# Fitting a nanobody to a RusA family endonuclease

How can a binder hold on to a surface made of exposed strands and scattered charges? Water already serves such groups well, so each polar contact must repay the cost of displacing it. That was the problem posed by this site on a RusA family crossover junction endodeoxyribonuclease.

The target sequence: MTIQLTIDGDPVPAARPRVTRWGTYTPPKYKKYKDYVSLSYKNKFHDNRYFEKGRPIKISIEFFRPIQKSVSKKEYARRLKNTVRPIMKPDIDNYIKAILDGLNGLAWCDDSQIVSIESSKYYSNFPRVEIEISDLKTKADD

The starting nanobody: DVQLQASGGGSVQAGGSLRLSCVASQNIAEFDTLGWYRQVPGSQRERVALIYKGRIEYAGSVEGRFTISRDNAKNSIYLQMNNLKPEDSAVYYCRASDVFAYWGQGTQVTVSS

Modelled complex:
């Protein structure tokens, strides 16, 4: 079984929690994005958890980040055609963590169920995150 | 339980054209995402064309040569492939998704020099 979700908008990397004497805080931009990922799941799938406890899952995540306007027109065109890849911050692992944090407890019970991750980052004029979630097939699932 | 039937593959000389078709067993207007993928033996499957909520994107390697389209009345997704090159030789798969993703069985495209 494979489900698909696209999160429209600029990908936002996870940020480290800030620790104060009043407690631990998630930076507001990251918290807003995490909540938006969660809301995007709920809008498409409602309260359905497609991957029950004890099911091993694979997640595939493709990030489409916006193209900086400060680059030359030639470089902008190269990026738009997907002939080059983003090789700057944010790091892909921080992008991945933001998605996993937003889906944890909604699409699956716990991140420990994730046994495989595939991910890539790209440029696009249509910034978004494309997500596919699969369980490992058994003969009973055919 | 959605079935996708891909067809239209074949052999063609470089510079030629082919049109792939993919017929769905249910209304394709219900899918928010439609695409065509290709795979060469020993390599990972790659997406060549996408329709997502009315937006169209192509892989850089096929942009300007391939056109994805849909015909809701015929429950069909098409890939018009022009100016074909030997590196376009692959098995082509259609895909449709909303909540779940469904794949066609594939159709072979072979482009000779």
């Amino acid at each position: 079984m494979t489900i698909q979700l696209t999160i429209d908008g600029d990908p936002v990397p996870a940020a480290r929690p800030r620790v104060t004497r009043w407690g631990t805080y998630t930076p507001p931009k990251y918290k807003k994005y995490k909540d938006y990922v969660s809301l995007s799941y709920k809008n498409k799938f409602h309260d359905n958890r497609y991957f029950e406890k004890g099911r091993p899952i694979k997640i595939s995540i493709e990030f489409f980040r916006p193209i900086q306007k400060s680059v030359s027109k030639k470089e902008y065109a190269r990026r738009l055609k997907n002939t080059v890849r983003p090789i700057m911050k944010p790091d892909i692992d921080n992008y991945i963590k933001a998605i996993l944090d937003g889906l944890n407890g909604l699409a699956w019970c716990d991140d420990s169920q994730i046994v495989s991750i595939e991910s890539s980052k790209y440029y696009s004029n249509f910034p978004r995150v494309e997500i596919e979630i699969s369980d490992l097939k058994t003969k009973a699932d055919d | 339980d959605v079935q996708l039937q891909a067809s239209g593959g074949g052999s063609v000389q470089a510079g030629g054209s082919l049109r792939l078709s993919c017929v769905a067993s249910q209304n394709i207007a219900e899918f928010d995402t439609l695409g065509w993928y290709r795979q060469v033996p020993g390599s990972q499957r790659e997406r060549v064309a996408l329709i997502y909520k009315g937006r169209i994107e192509y892989a850089g390697s096929v942009e300007g040569r391939f056109t994805i389209s849909r015909d809701n009345a015929k429950n069909s997704i098409y890939l018009q492939m022009n100016n074909l090159k030997p590196e376009d030789s692959a098995v082509y798969y259609c895909r449709a998704s909303d909540v779940f993703a469904y794949w066609g069985q594939g159709t072979q495209v072979t482009v000779s020099s």

All structures and binding outcomes here came from computational prediction, and none was measured. Residues are numbered sequentially along each chain, without an antibody numbering scheme.

At the start, the nanobody's CDR3 lay along the target's first strand, with Phe100 against the target's Met1, Ile3 and Tyr50. CDR2 covered the region around the target's Phe126. Each variant was built from the current lead, initially this design, and compared with it.

## V99A

Val99, in CDR3, made a backbone hydrogen bond with the target's Gln4 and rested against its Phe45 and Tyr50. V99A yielded a binder predicted to grip less firmly than the current lead. Alanine kept the backbone bond but lost both aromatic neighbours, probably because a methyl group could not reach them.

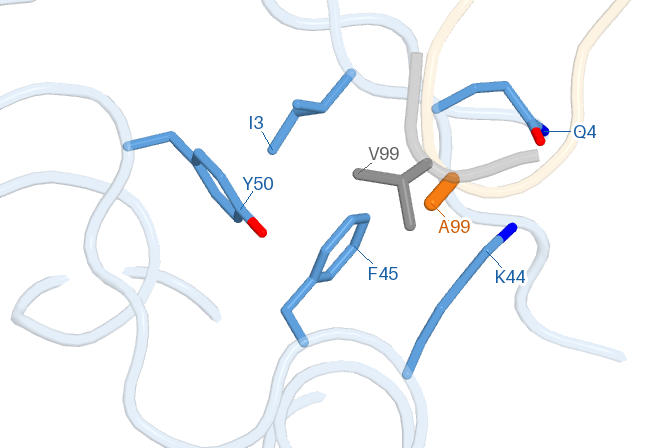
V99A near the target's Gln4, Phe45 and Tyr50, with the old side chain gray, the new one orange and target residues blue. Dashes in these pictures mark polar contacts in a single prediction; a bond that most other predictions lack is treated as absent in the text.

## D32N/R95E

Asp32 in CDR1 formed a salt bridge with the target's Lys44, as Arg95 in CDR3 did with its Glu132. When D32N/R95E was introduced, the predicted verdict was severe impairment, and no reliable pose emerged. Neutralizing one charge and reversing the other presumably undid both pairings, though the blame could not be divided.

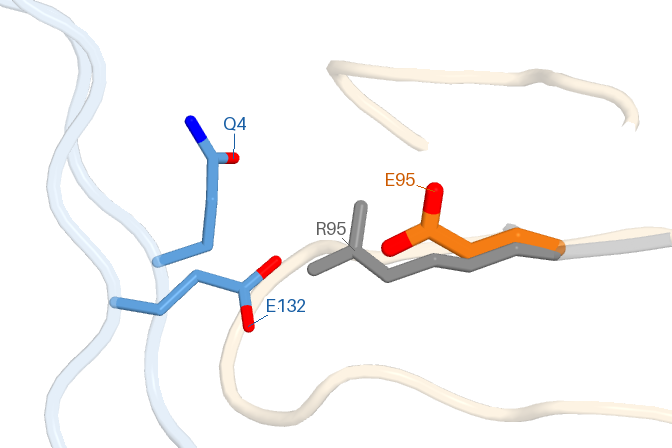
R95E, laid onto the earlier design's pose, near the target's Gln4 and Glu132.

## Y52T/V99M

Tyr52, in CDR2, lay against the target's Thr6, Asp8 and Phe126 and hydrogen-bonded to Asp8, while Val99 met its Phe45 and Tyr50. With Y52T/V99M, predicted affinity fell. The binder's placement was uncertain, so contacts offered no explanation, and either replacement could have been responsible.

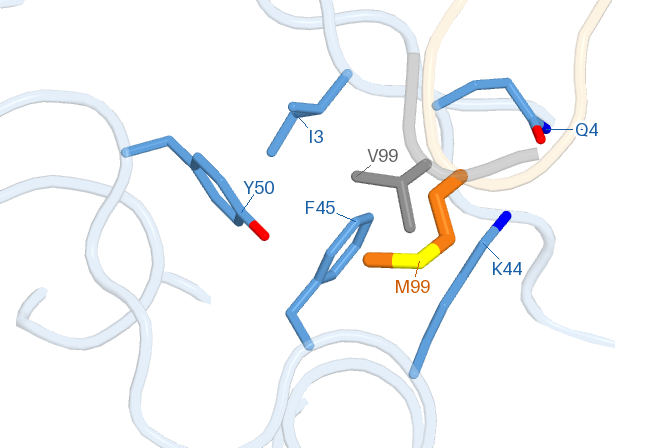
V99M beside the target's Gln4, Phe45 and Tyr50.

## A101V

Ala101, in CDR3, only grazed the target's Thr2. The modelled effect of A101V was improved engagement, and this variant became the current lead. Valine made a backbone hydrogen bond with Thr2 and nestled against Thr2 and Gln4, although the binder's Ser97 lost its hydrogen bond to Gln4. Beta-branched residues favor extended backbones, so valine plausibly steadied the strand pairing while covering more surface.

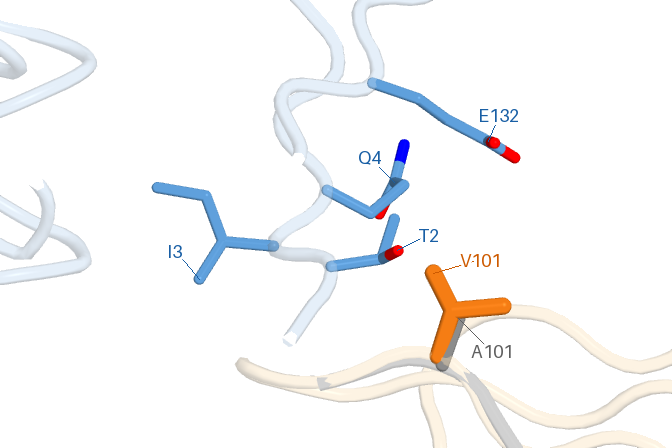
A101V among the target's Thr2, Ile3, Gln4 and Glu132.

## V99Q

Val99 still bonded to the target's Gln4 backbone and touched its Phe45 and Tyr50. The V99Q variant's engagement was predicted to intensify, and it became the current lead, retaining A101V. Glutamine kept the Gln4 bond, gave up Tyr50, lay against Lys44 and Phe45, and hydrogen-bonded to the Lys44 backbone. Its length and amide tip probably let it combine packing with a polar anchor. Nearby, the binder's Ser97 settled against the target's Gln4, and Val101 against its Glu132.

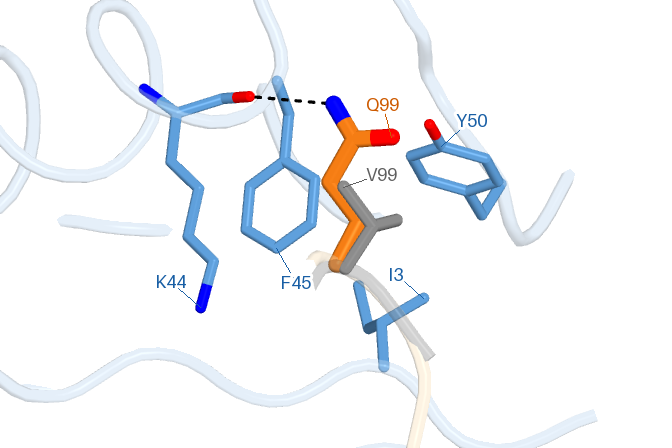
V99Q beside the target's Lys44, Phe45 and Tyr50.

## R95Y

The binder's Arg95 paired its positive charge with the target's Glu132. R95Y yielded a binder expected to hold the target far less firmly. Tyrosine still touched Glu132 and hydrogen-bonded to it, but a neutral hydroxyl was apparently a poor substitute for a salt bridge.

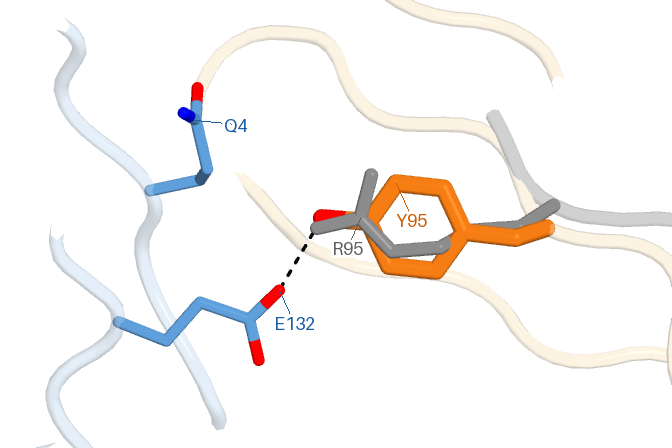
R95Y near the target's Gln4 and Glu132.

## D98L

In the current lead, Asp98 of CDR3 held the target's Lys44 through a backbone hydrogen bond. When D98L was introduced, the computed verdict was essentially no change, and the lead stayed. Leucine preserved that bond and leaned on Lys44, while the contacts of the binder's Ser97 with Gln4 and Val101 with Glu132 lapsed. A bond made by the backbone probably left latitude in the side chain.

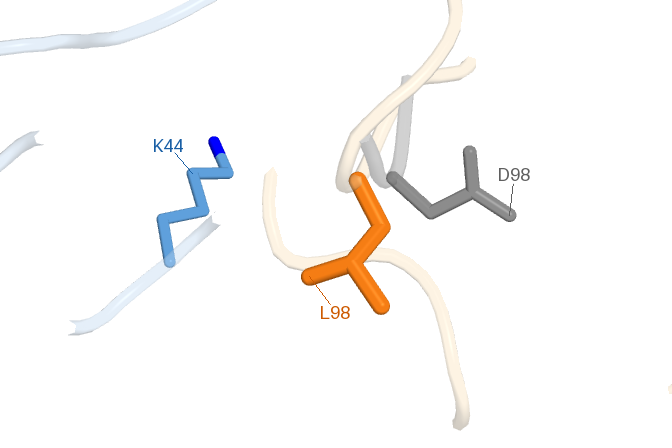
D98L next to the target's Lys44.

## Y52E

The binder's Tyr52 now touched the target's Arg128 as well as Thr6, Asp8 and Phe126, and still hydrogen-bonded to Asp8. With Y52E, predicted affinity dropped sharply, and the complex had no dependable arrangement. Removing the ring and placing a negative charge near Asp8 could both have contributed.

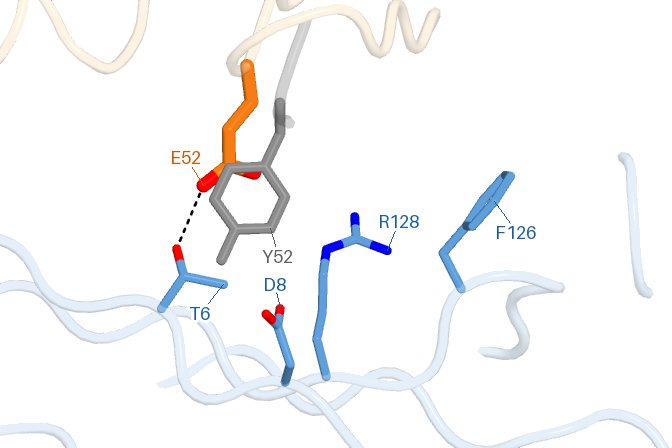
Y52E near the target's Thr6, Asp8, Phe126 and Arg128.

## E57D

Glu57, in CDR2, hydrogen-bonded to the target's Ser124 and formed a salt bridge with its Arg128. The modelled effect of E57D was reduced engagement. Aspartate kept the salt bridge but lost Ser124, suggesting that the extra methylene of glutamate was needed to reach both. New framework contacts did not make up the difference.

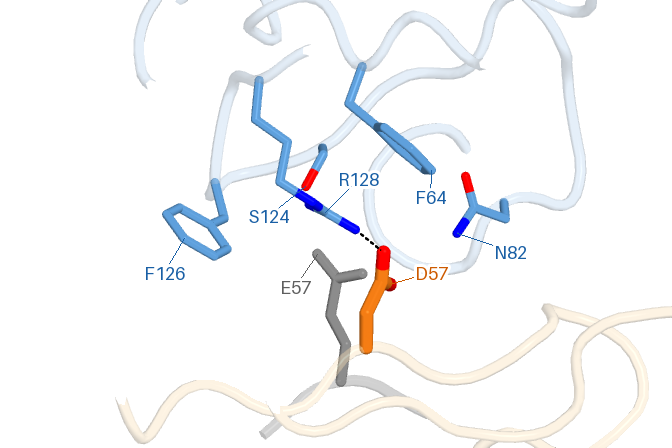
E57D near the target's Ser124, Phe126 and Arg128.

## D98T/F100P

Asp98 bonded through its backbone to the target's Lys44, and Phe100 sat against its Met1, Ile3 and Tyr50. The D98T/F100P variant's engagement was predicted to fade greatly, and no trustworthy pose was found. Proline removed an aromatic ring and constrained the backbone of a pairing strand, making it the likelier culprit, but it was never tested alone.

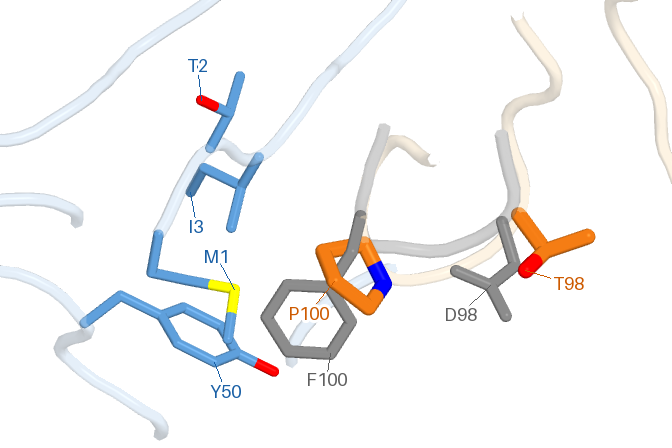
D98T/F100P with the target's Met1, Thr2, Ile3 and Tyr50.

## Y52H

The binder's Tyr52 spanned the target's Thr6, Asp8, Phe126 and Arg128. Y52H yielded a binder with a much weaker predicted grip. Histidine touched only Thr6, and the hydrogen bond to Asp8 disappeared. The smaller, more polar ring seemed unable to bridge the patch.

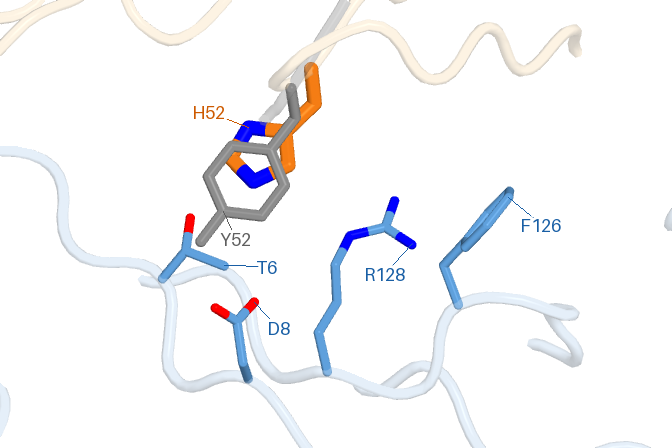
Y52H facing the target's Thr6, Asp8, Phe126 and Arg128.

## Y52F

Y52F removed only the hydroxyl of Tyr52, the residue hydrogen-bonded to the target's Asp8. The predicted verdict was substantial impairment. Phenylalanine met Thr6 and Arg128 but lost Asp8 and Phe126. In this setting, the hydroxyl probably helped to position the ring as well as supplying a bond.

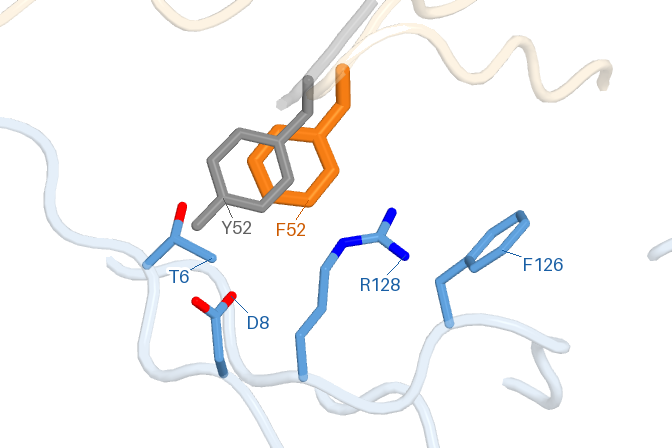
Y52F beside the target's Thr6, Asp8, Phe126 and Arg128.

## Y52L/D98Y

Tyr52 covered the patch around the target's Asp8, and Asp98 made its backbone bond to Lys44. With Y52L/D98Y, predicted affinity stayed about where it was, and the current lead was kept. Leucine touched only Arg128, while the new tyrosine retained the backbone bond and rested on Lys44. Tyr98 may have compensated, or leucine may have been tolerated, but the contacts did not settle this. Tyrosine at 52 was evidently not indispensable in every context.

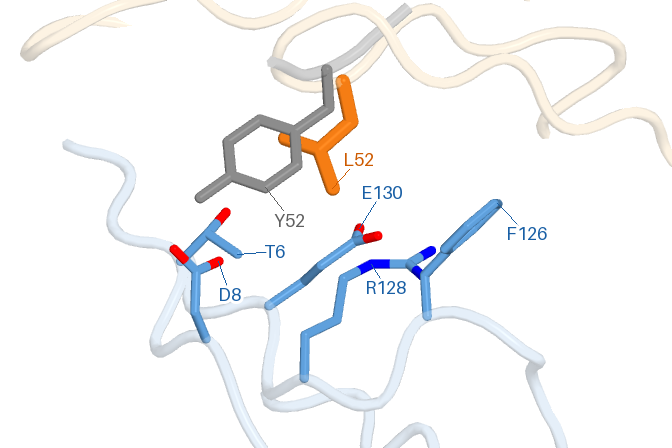
Y52L near the target's Thr6, Asp8, Phe126 and Arg128.

## V101S

The binder's Val101 bonded to the target's Thr2 backbone and touched Thr2, Gln4 and Glu132. The computed effect of V101S was greatly reduced engagement. Serine kept the backbone bond and even added a hydrogen bond to Glu132, but it lost Gln4, and the binder's Asp32 parted from the target's Lys44. Since alanine had also fared worse than valine, branched nonpolar bulk seemed to matter more here than another polar bond.

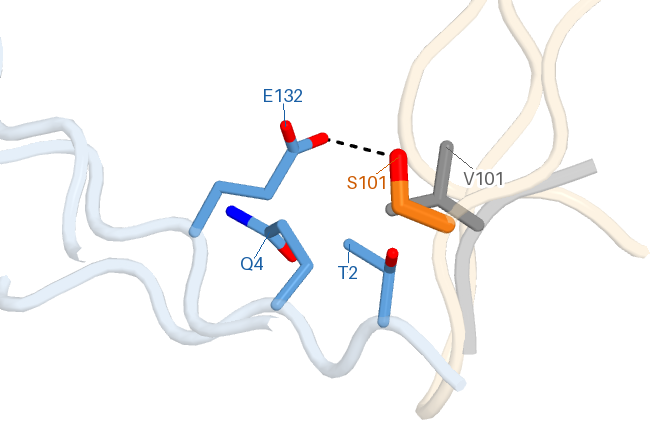
V101S among the target's Thr2, Gln4 and Glu132.

## D32G

Asp32 supplied the CDR1 salt bridge to the target's Lys44. The D32G variant's engagement was expected to weaken. Glycine made no lasting contact, and the binder's Val101 slipped away from the target's Glu132. The missing charge was the simplest explanation, although added loop flexibility might have played a part.

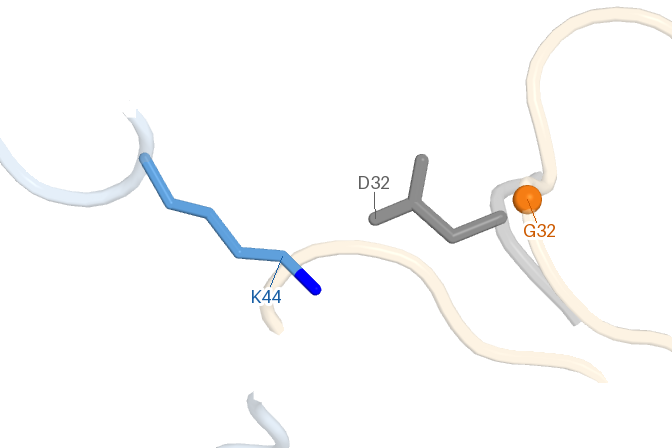
D32G near the target's Lys44.

## L50S/E57S

In CDR2, Leu50 brushed the target's Arg128 and Glu130, while Glu57 engaged its Ser124 and Arg128. L50S/E57S yielded a binder predicted to grip far less firmly. Ser50 had no stable contact, Ser57 scarcely reached Arg128, and the framework's Arg47 lost its salt bridge to the target's Glu130. Shortening both side chains probably loosened the whole charged cluster, though their shares were unknown.

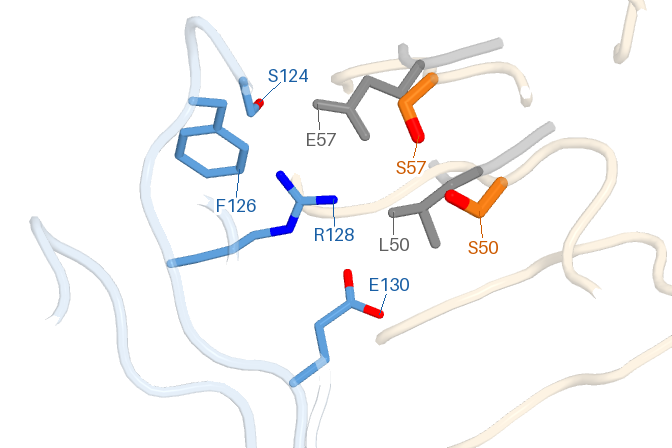
L50S/E57S near the target's Ser124, Phe126, Arg128 and Glu130.

## R55Y/R95K

Arg55, in CDR2, rested on the target's Phe126, and Arg95 paired with its Glu132. When R55Y/R95K was introduced, the predicted verdict was improvement, and this variant became the current lead. Tyrosine kept the Phe126 contact and added a hydrogen bond to Ser124, while lysine preserved the salt bridge. An aromatic ring with a polar tip plausibly suited that loop, but neither replacement could be credited alone.

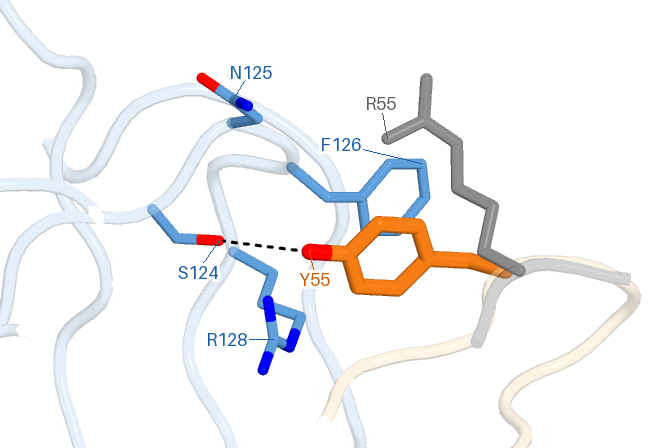
R55Y beside the target's Ser124, Asn125, Phe126 and Arg128.

## The resulting design

The best design overall carried R55Y/R95K/V99Q/A101V. It was predicted to bind far better than the starting nanobody, with a confidently modelled interface.

Its sequence: DVQLQASGGGSVQAGGSLRLSCVASQNIAEFDTLGWYRQVPGSQRERVALIYKGYIEYAGSVEGRFTISRDNAKNSIYLQMNNLKPEDSAVYYCKASDQFVYWGQGTQVTVSS

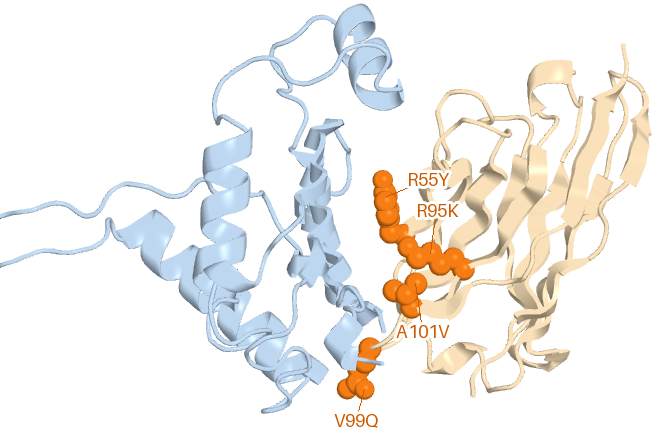
The final complex, with the target pale blue, the binder pale orange and side chains that differ from the start as orange spheres.

## What the target asked of a binder

The predictions favored a CDR3 paired backbone to backbone with the target's Thr2 and Gln4. Valine suited binder position 101, and glutamine at 99 reached the target's Lys44 and Phase45-side helix. Phe100 covered the target's Met1, Ile3 and Tyr50, while position 98 accepted leucine as readily as aspartate.

Around that strand, they favored complementary charges: aspartate at binder position 32 for the target's Lys44, arginine or lysine at 95 for Glu132, and glutamate at 57 for Arg128 and Ser124. The binder's Arg47 and Lys53 also paired with the target's Glu130 and Asp8, respectively, but were never varied. Near the target's Phe126, tyrosine was the safest choice at binder position 52, and tyrosine at 55 belonged to the best combination.

The predictions argued against small side chains at 99 and 101, a shorter acid at 57, removal of the charges at 32 or 95, and glutamate, histidine or phenylalanine at 52. Proline at 100 and serine at 50 were also suspect, although each was tried only alongside another replacement.